# Binder side chains at the surface of a NADAR domain

The target is a NADAR domain-containing protein from the Terrabacteria group, with the sequence: MSGSVGEPRSVEEVRALEERGHHLKYVYFWGHQPGPGGQACLSQWWESPFTVDDVTFRTAEHWMMAQKARLFGDEEAFTRILAAPHPKAAKDLGQKVRGFDEATWVDHRFEIVTAGNVAKFGQDSTLREYLLGTGSRVLVEASPRDRIWGIGLAADDDRAASPSQWLGLNLLGFALMEARGRLAAAAT

The starting design is a 63-residue minibinder: MELTEEERVALEVYREDGPDGLAQFVNWLAQRRGWPDPTPARRRAIYAEVERFIERVVREAAR

Modelled complex:
Amino acid sequence: MSGSVGEPRSVEEVRALEERGHHLKYVYFWGHQPGPGGQACLSQWWESPFTVDDVTFRTAEHWMMAQKARLFGDEEAFTRILAAPHPKAAKDLGQKVRGFDEATWVDHRFEIVTAGNVAKFGQDSTLREYLLGTGSRVLVEASPRDRIWGIGLAADDDRAASPSQWLGLNLLGFALMEARGRLAAAAT
Amino acid sequence: MELTEEERVALEVYREDGPDGLAQFVNWLAQRRGWPDPTPARRRAIYAEVERFIERVVREAAR
Repeated sequence: MSGSVGEPRSVEEVRALEERGHHLKYVYFWGHQPGPGGQACLSQWWESPFTVDDVTFRTAEHWMMAQKARLFGDEEAFTRILAAPHPKAAKDLGQKVRGFDEATWVDHRFEIVTAGNVAKFGQDSTLREYLLGTGSRVLVEASPRDRIWGIGLAADDDRAASPSQWLGLNLLGFALMEARGRLAAAAT
Repeated sequence: MELTEEERVALEVYREDGPDGLAQFVNWLAQRRGWPDPTPARRRAIYAEVERFIERVVREAAR
């Protein structure tokens, strides 16, 4: 964030910066993105294997669902998720994790997703260079139906350009920005 | 007619998340297959073609 305090960590902080006259720049990912390209790698579904504690995860989605299974002690689900043939299957298995408690998941999900993206982007030099190269841009998951991880709007929706009109929390965008910050600090 | 796993997943993703979800799945598929990253215009044309196919299949399944 050139000339300002630390990077925004929520939609409310993005809005506050804009209200104070900061000119924020954005990267929209998920779905159809007509921009310069490359932002597809920000998706939880991007195939880029990474390893944590000697376990390899094919995508950040596999990571998130496997960590969800482990958080709730469902080791059978953990094993099946690791073996899932594509991220859609991992997501579906994660929806069936036994012992799920929403309050506990809400308390852990942001750090789980952040940690997975630190590993994903930290273990592949091309991905690391891309993420760090986004600078201080606000990363926005333009998912029209996900109001938790995305903004609840497609990238081509006129409202997506105005954070005050976003319908979701954009938690994936902020988790990626947090991962970007951690990777930048480690590089210095 | 029997659908491949990829076609079945594309239909499920389209049903759940519409054209933007389909685009995310197409990005994953292209990467897995090692296809060169097409221009944005060509990528959009591919998505439109796949979307028309899926809409036809969904319409036929609804009969």

All structures and binding effects here are computed predictions, with no experimental measurement behind them.

The site combines the target's loop residues W30, G31, H32 and S43, its W45–E47 stretch, the H86–D92 segment, and P144 and R145. Initially, the binder's first helix lies along target H86 and K88, its second crosses target W30 and W45–E47, and its third reaches target H32. Each design is made from, and compared with, the best so far, called the incumbent. Residues belong to the binder unless assigned to the target.

## The helices facing target W30, E47 and K88

The predicted effect of D17N+N27D+W28R on affinity is strongly detrimental. In the incumbent, D17 rests against target W30 and N27 against target A40, while W28 hydrogen-bonds to target E47 and covers target H86 and P87. The variant cannot be placed reliably. Trading a broad indole for a flexible cation plausibly costs packing, although the three swaps cannot be separated.

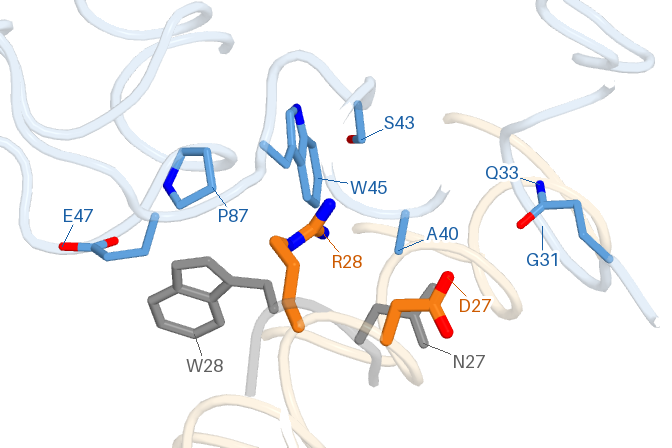
W28R and N27D, laid onto the earlier design's pose near target A40, W45, E47 and P87, with old side chains gray, new ones orange and target residues blue. Only one of the repeated predictions is pictured each time, with dashes for its possible hydrogen bonds; the discussion ignores those that don't recur across predictions.

Applied to the incumbent, E16N+A23H+P40Q disfavors predicted binding. E16 forms a salt bridge with target K88 and a backbone hydrogen bond with target R145; A23 sits against target G31 and H32, and P40 only grazes target G35. No dependable pose emerges. Asparagine cannot keep the salt bridge, and histidine may crowd the space alanine occupies.

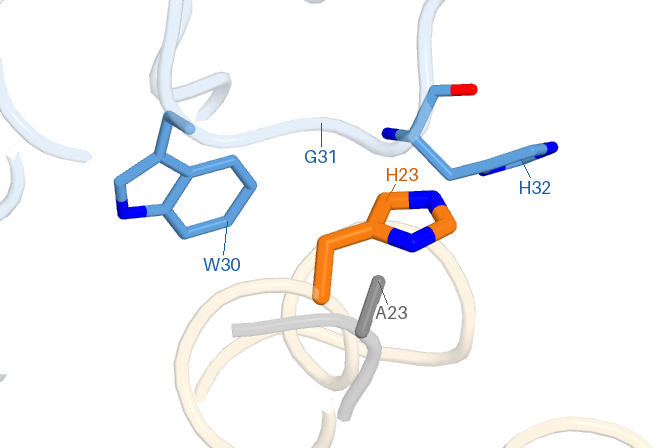
A23H beside target W30, G31 and H32.

E12L is flagged for a possible loss of affinity, ranking plainly below the incumbent. E12 pairs with target K88 but also lies near the like-charged target D92. Leucine removes both attraction and repulsion, and the pose becomes uncertain, suggesting that the acid is worth more than it costs.

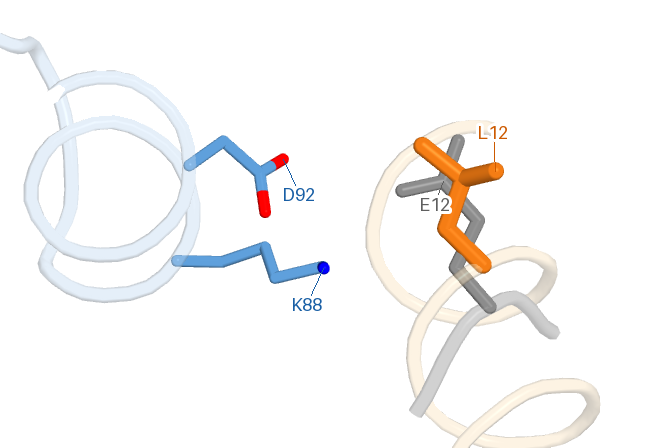
E12L with target K88 and D92.

The binder bearing G18Y+R44A+Y47N is predicted to stick far worse than the incumbent. Beforehand, G18 brushes target R145, R44 has no lasting contact, and Y47 lies against target H32; afterwards no convincing complex forms in the model. The swaps remove an aromatic contact and replace a loop glycine that may be needed for the turn between helices.

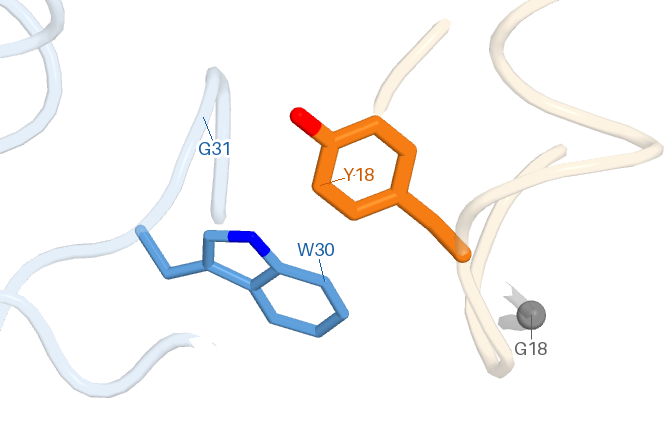
G18Y near target W30 and G31.

For E16P+D17E+A23H, the expected effect on affinity is very harmful. The original residues meet target K88 and R145 (E16), W30 (D17), and G31 and H32 (A23), and the variant's placement is unresolved. Proline gives up the salt bridge and may also distort the end of the first helix. The starting design remains the incumbent.

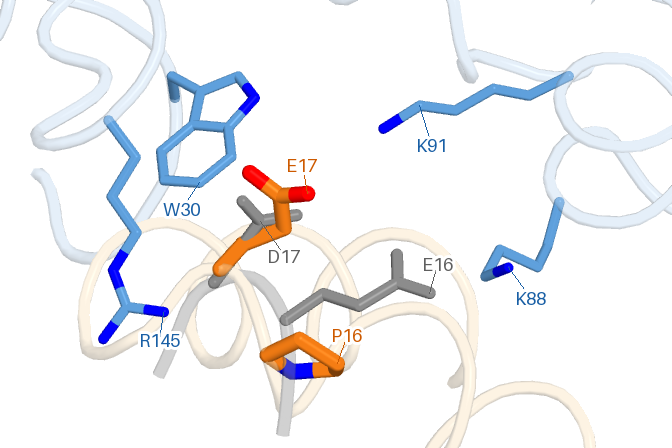
D17E and E16P, laid onto the earlier design's pose near target W30, K88, K91 and R145.

## Around target H32 and P144

Introducing R43Y favors predicted binding, and this design becomes the incumbent. R43 has no persistent partner, whereas Y43 packs against target H32, a contact that Y47 now gives up. Elsewhere, N27 gains a hydrogen bond to the backbone of target W30, P36 meets target W46, and A23 loses its packing with target G31. An aromatic ring suits a histidine neighbor, and position 43 may present it better than position 47.

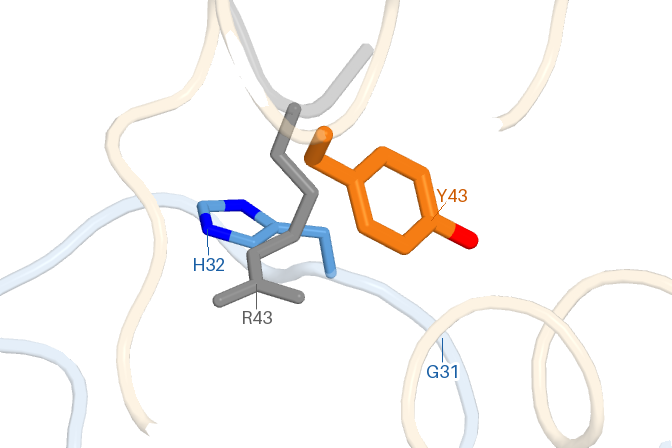
R43Y beside target G31 and H32.

D20Y carries a flag for a possible, plain drop in affinity. In the incumbent, D20 forms a salt bridge with target R145, makes a backbone hydrogen bond with target W30 and touches target P144. Y20 spreads over target W30, G31, H32, P144 and A154 and hydrogen-bonds to target D156. However, the binder shifts, separating W28 from target W45 and P36 from target W46, and breaking the bond between N27 and target W30. The ring seems to win local contact at the second helix's expense.

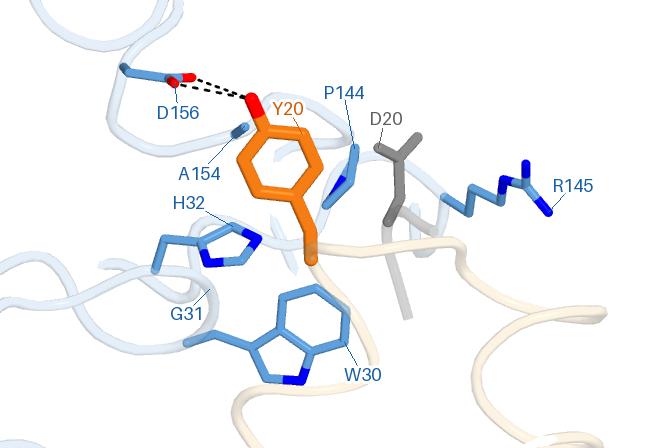
D20Y among target W30, H32, P144, R145, A154 and D156.

With E16Q+T39F+Y43N, the binder is expected to hold much more weakly than the incumbent. T39 only skims target H32, but E16 supplies a salt bridge to target K88 and Y43 a ring against target H32. The model finds no reliable arrangement for the variant. Neutral amides can reproduce neither the charge nor the ring, so either loss could contribute.

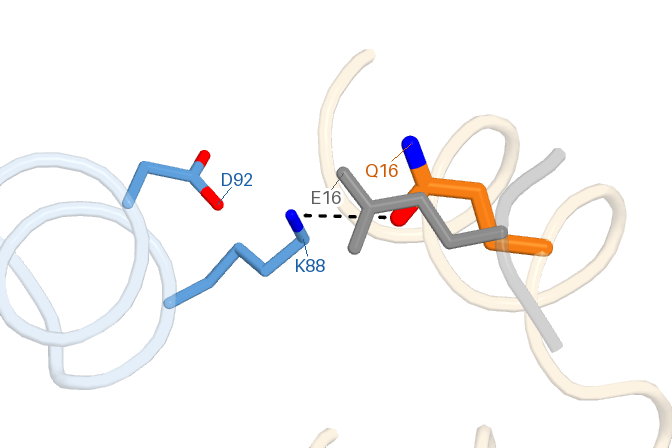
E16Q with target K88 and D92.

The computed effect of D20N+G21R+F25M on affinity is a large loss, with no trustworthy pose. Asparagine removes the charge that pairs D20 with target R145, and R21 may bring a positive charge near that same arginine. G21 and F25 make only marginal contact with target W30 and W45, respectively, so their replacement might instead disturb the binder's own fold.

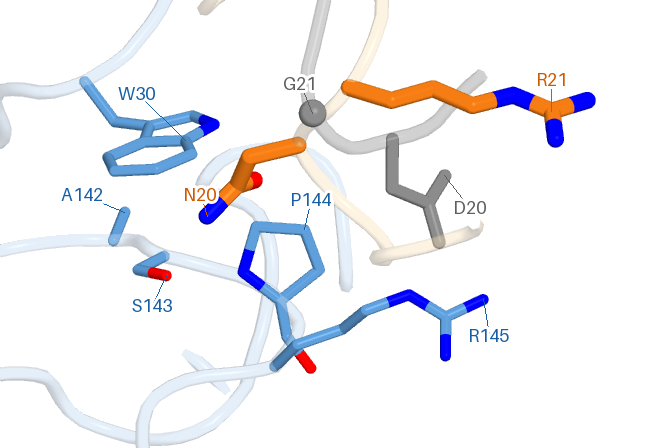
D20N and G21R, laid onto the earlier design's pose near target W30, P144 and R145.

## The second helix and its flanking loops

Applied to the incumbent, A23G+Q24N+P36R strongly favors predicted binding, and all three swaps are carried forward alongside Y43. G23, like the alanine, scarcely meets target W30 and G31. N24 keeps glutamine's hydrogen bond to target S43 and packing with target W45, but no longer packs against target W30. R36 exchanges proline's packing with target W46 for glancing contact with target A40, W46 and T126. Meanwhile, D20 loses its packing with target P144, and N27 its bond to target W30.

These mostly lost contacts do not explain the gain. Smaller side chains at 23 and 24 may let the helix settle more comfortably, but no swap is tested alone.

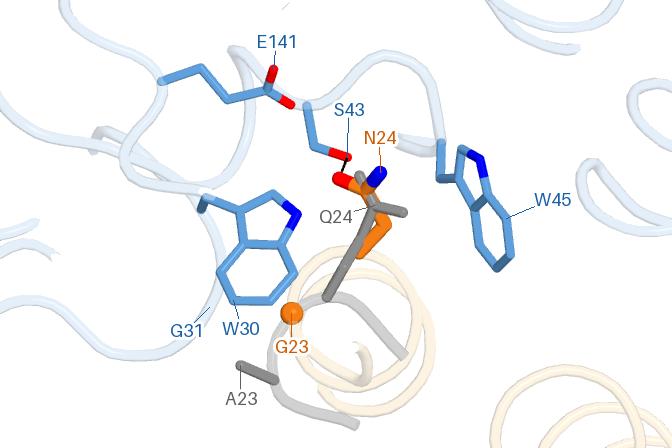
Q24N and A23G near target W30, G31, S43 and W45.

On this background, D20Y is flagged for a possible large loss of affinity. D20 now only brushes target W30, P144 and R145, yet substituting tyrosine leaves the pose undetermined. With no salt bridge left to lose, the ring's bulk is the likelier difficulty.

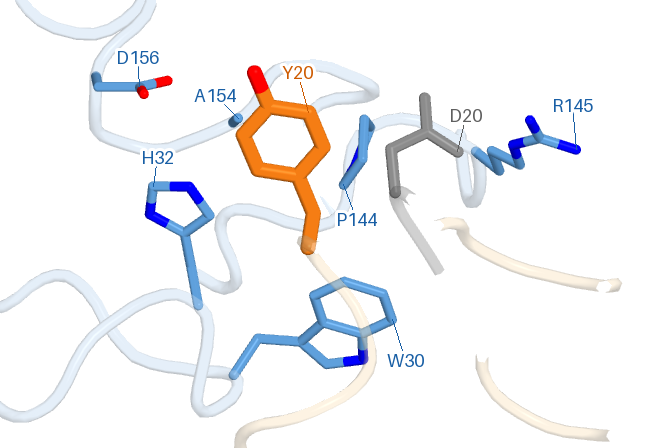
D20Y near target W30, H32, P144, R145 and D156.

The binder bearing D20Y+D37F+Y43F is modelled to stick far less well than the incumbent. Y20 reaches from target W30 and H32 to P144, A154 and D156. D37 packs against target G37 and hydrogen-bonds to the backbone of target G38, whereas F37 lies against target W46, T126 and L127. F43 retains target H32 and adds target Q33 and P34. In the shifted pose, the first helix gains polar contacts with target H86, K88 and R145, but N27 leaves target G31 and A40. The added aromatic contact apparently fails to compensate for the altered fit.

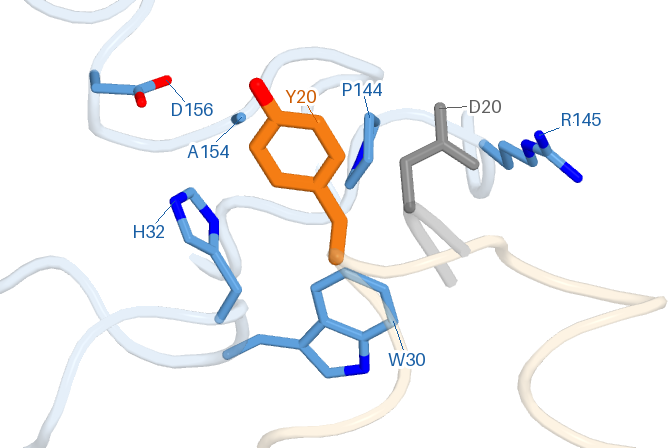
D20Y from the combined swap, with target W30, H32, P144, A154 and D156.

The predicted effect of Y43F alone is severely detrimental to affinity. The ring packs against target G31 instead of H32, and N27 loses both its packing and its backbone hydrogen bond with target G31. Only a hydroxyl has been removed. It shows no hydrogen bond to the target, so its role is uncertain, but it may help position the ring.

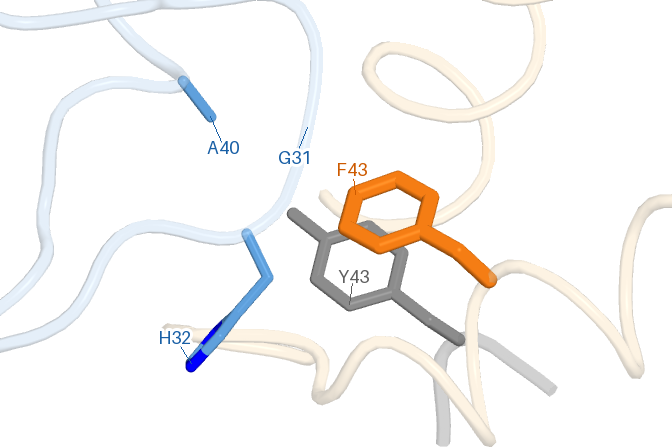
Y43F near target G31, H32 and A40.

D37F by itself strongly disfavors predicted binding. The incumbent's D37 holds the target's G37–G38 loop through packing and a backbone hydrogen bond, while the variant has no well-defined pose. Glycine-rich loops expose their backbone, which probably suits a short polar side chain better than a phenyl ring.

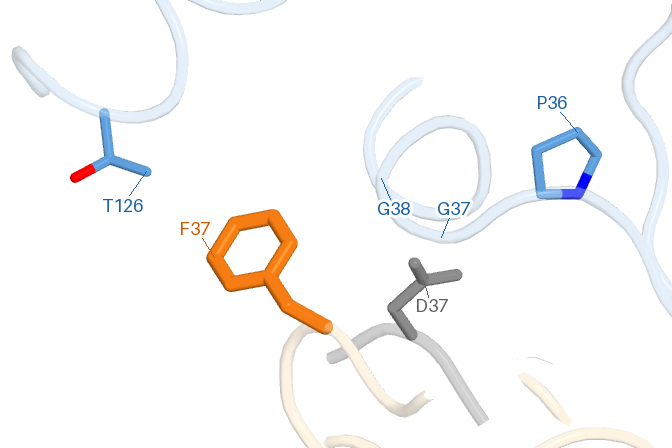
D37F near target P36, G37, G38 and T126.

N24R+N27Q+Q31M raises a flag for a possible steep fall in affinity. R24 packs against target W30 and W45, but loses the hydrogen bond to target S43 and approaches the like-charged target K91. Q27 merely grazes target G31 and A40, without asparagine's bond to the G31 backbone. M31 keeps target W46 but loses the packing and backbone hydrogen bond with target E47.

The binder shifts, drawing W28 from target W45 and D37 from the target's glycine loop. New salt bridges, from E12, E16 and R32 to target K88, K91 and E47 respectively, do not appear to replace the well-placed amides.

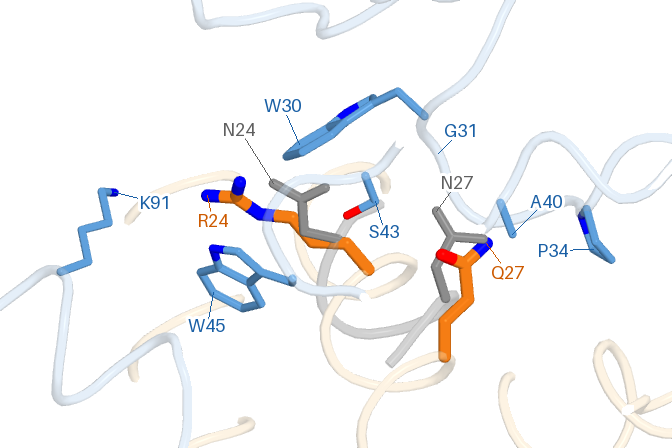
N24R and N27Q near target W30, G31, A40, S43, W45 and K91.

Carrying E7D+D20Y+R32Q, the binder is predicted to hold far worse than the incumbent. Neither E7 nor R32 engages the target consistently, and D20 lies only loosely by target W30, P144 and R145. The variant's pose is uncertain. D20Y alone produces a similar result, so the other swaps evidently do not rescue it.

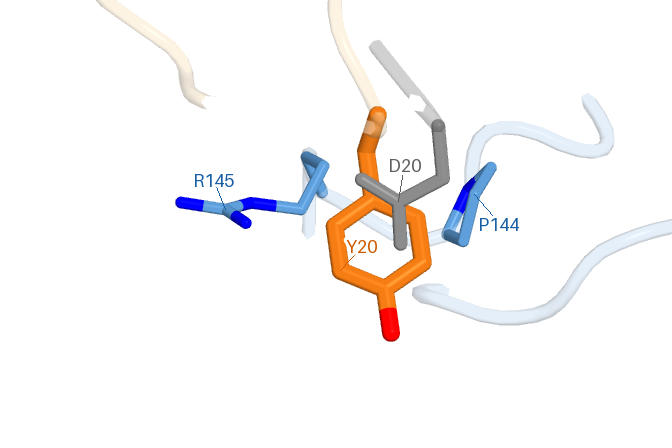
D20Y, laid onto the earlier design's pose beside target P144 and R145.

## The interface as a whole

The best design carries A23G+Q24N+P36R+R43Y, has a confidently modelled interface, and is predicted to bind far better than the start: MELTEEERVALEVYREDGPDGLGNFVNWLAQRRGWRDPTPARYRAIYAEVERFIERVVREAAR

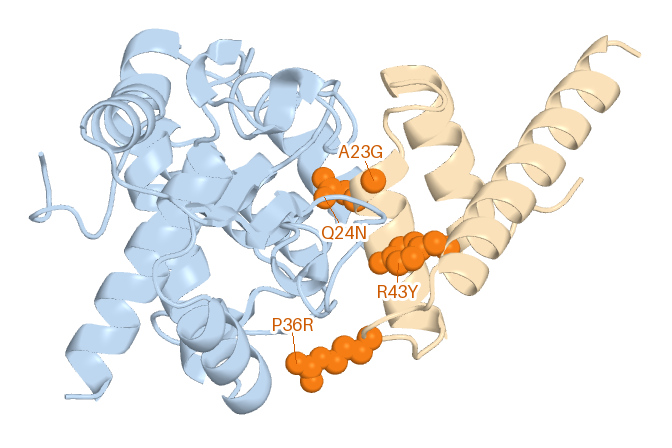
The whole final complex, with the target pale blue, the binder pale orange and side chains that differ from the start as orange spheres.

The predictions favor a second helix with amides at 24, 27 and 31, hydrogen-bonding to target S43 and the backbones of target G31 and E47, around a tryptophan at 28 that covers target W45, H86 and P87. On the first helix, E5, V9 and V13 pack across target H86, K88 and W45, with glutamates at 12 and 16 beside target K88. Single swaps support keeping the acid at 12, aspartate at 37 against the target's glycine loop, and tyrosine specifically at 43 against target H32. G23, N24 and R36 are supported only as a set, and the other preferences rest on modelled contacts and combined swaps.

The predictions disfavor leucine at 12, tyrosine at 20, and phenylalanine at 37 or 43. More generally, they argue against adding contacts that shift the binder and pull its second helix from these partners.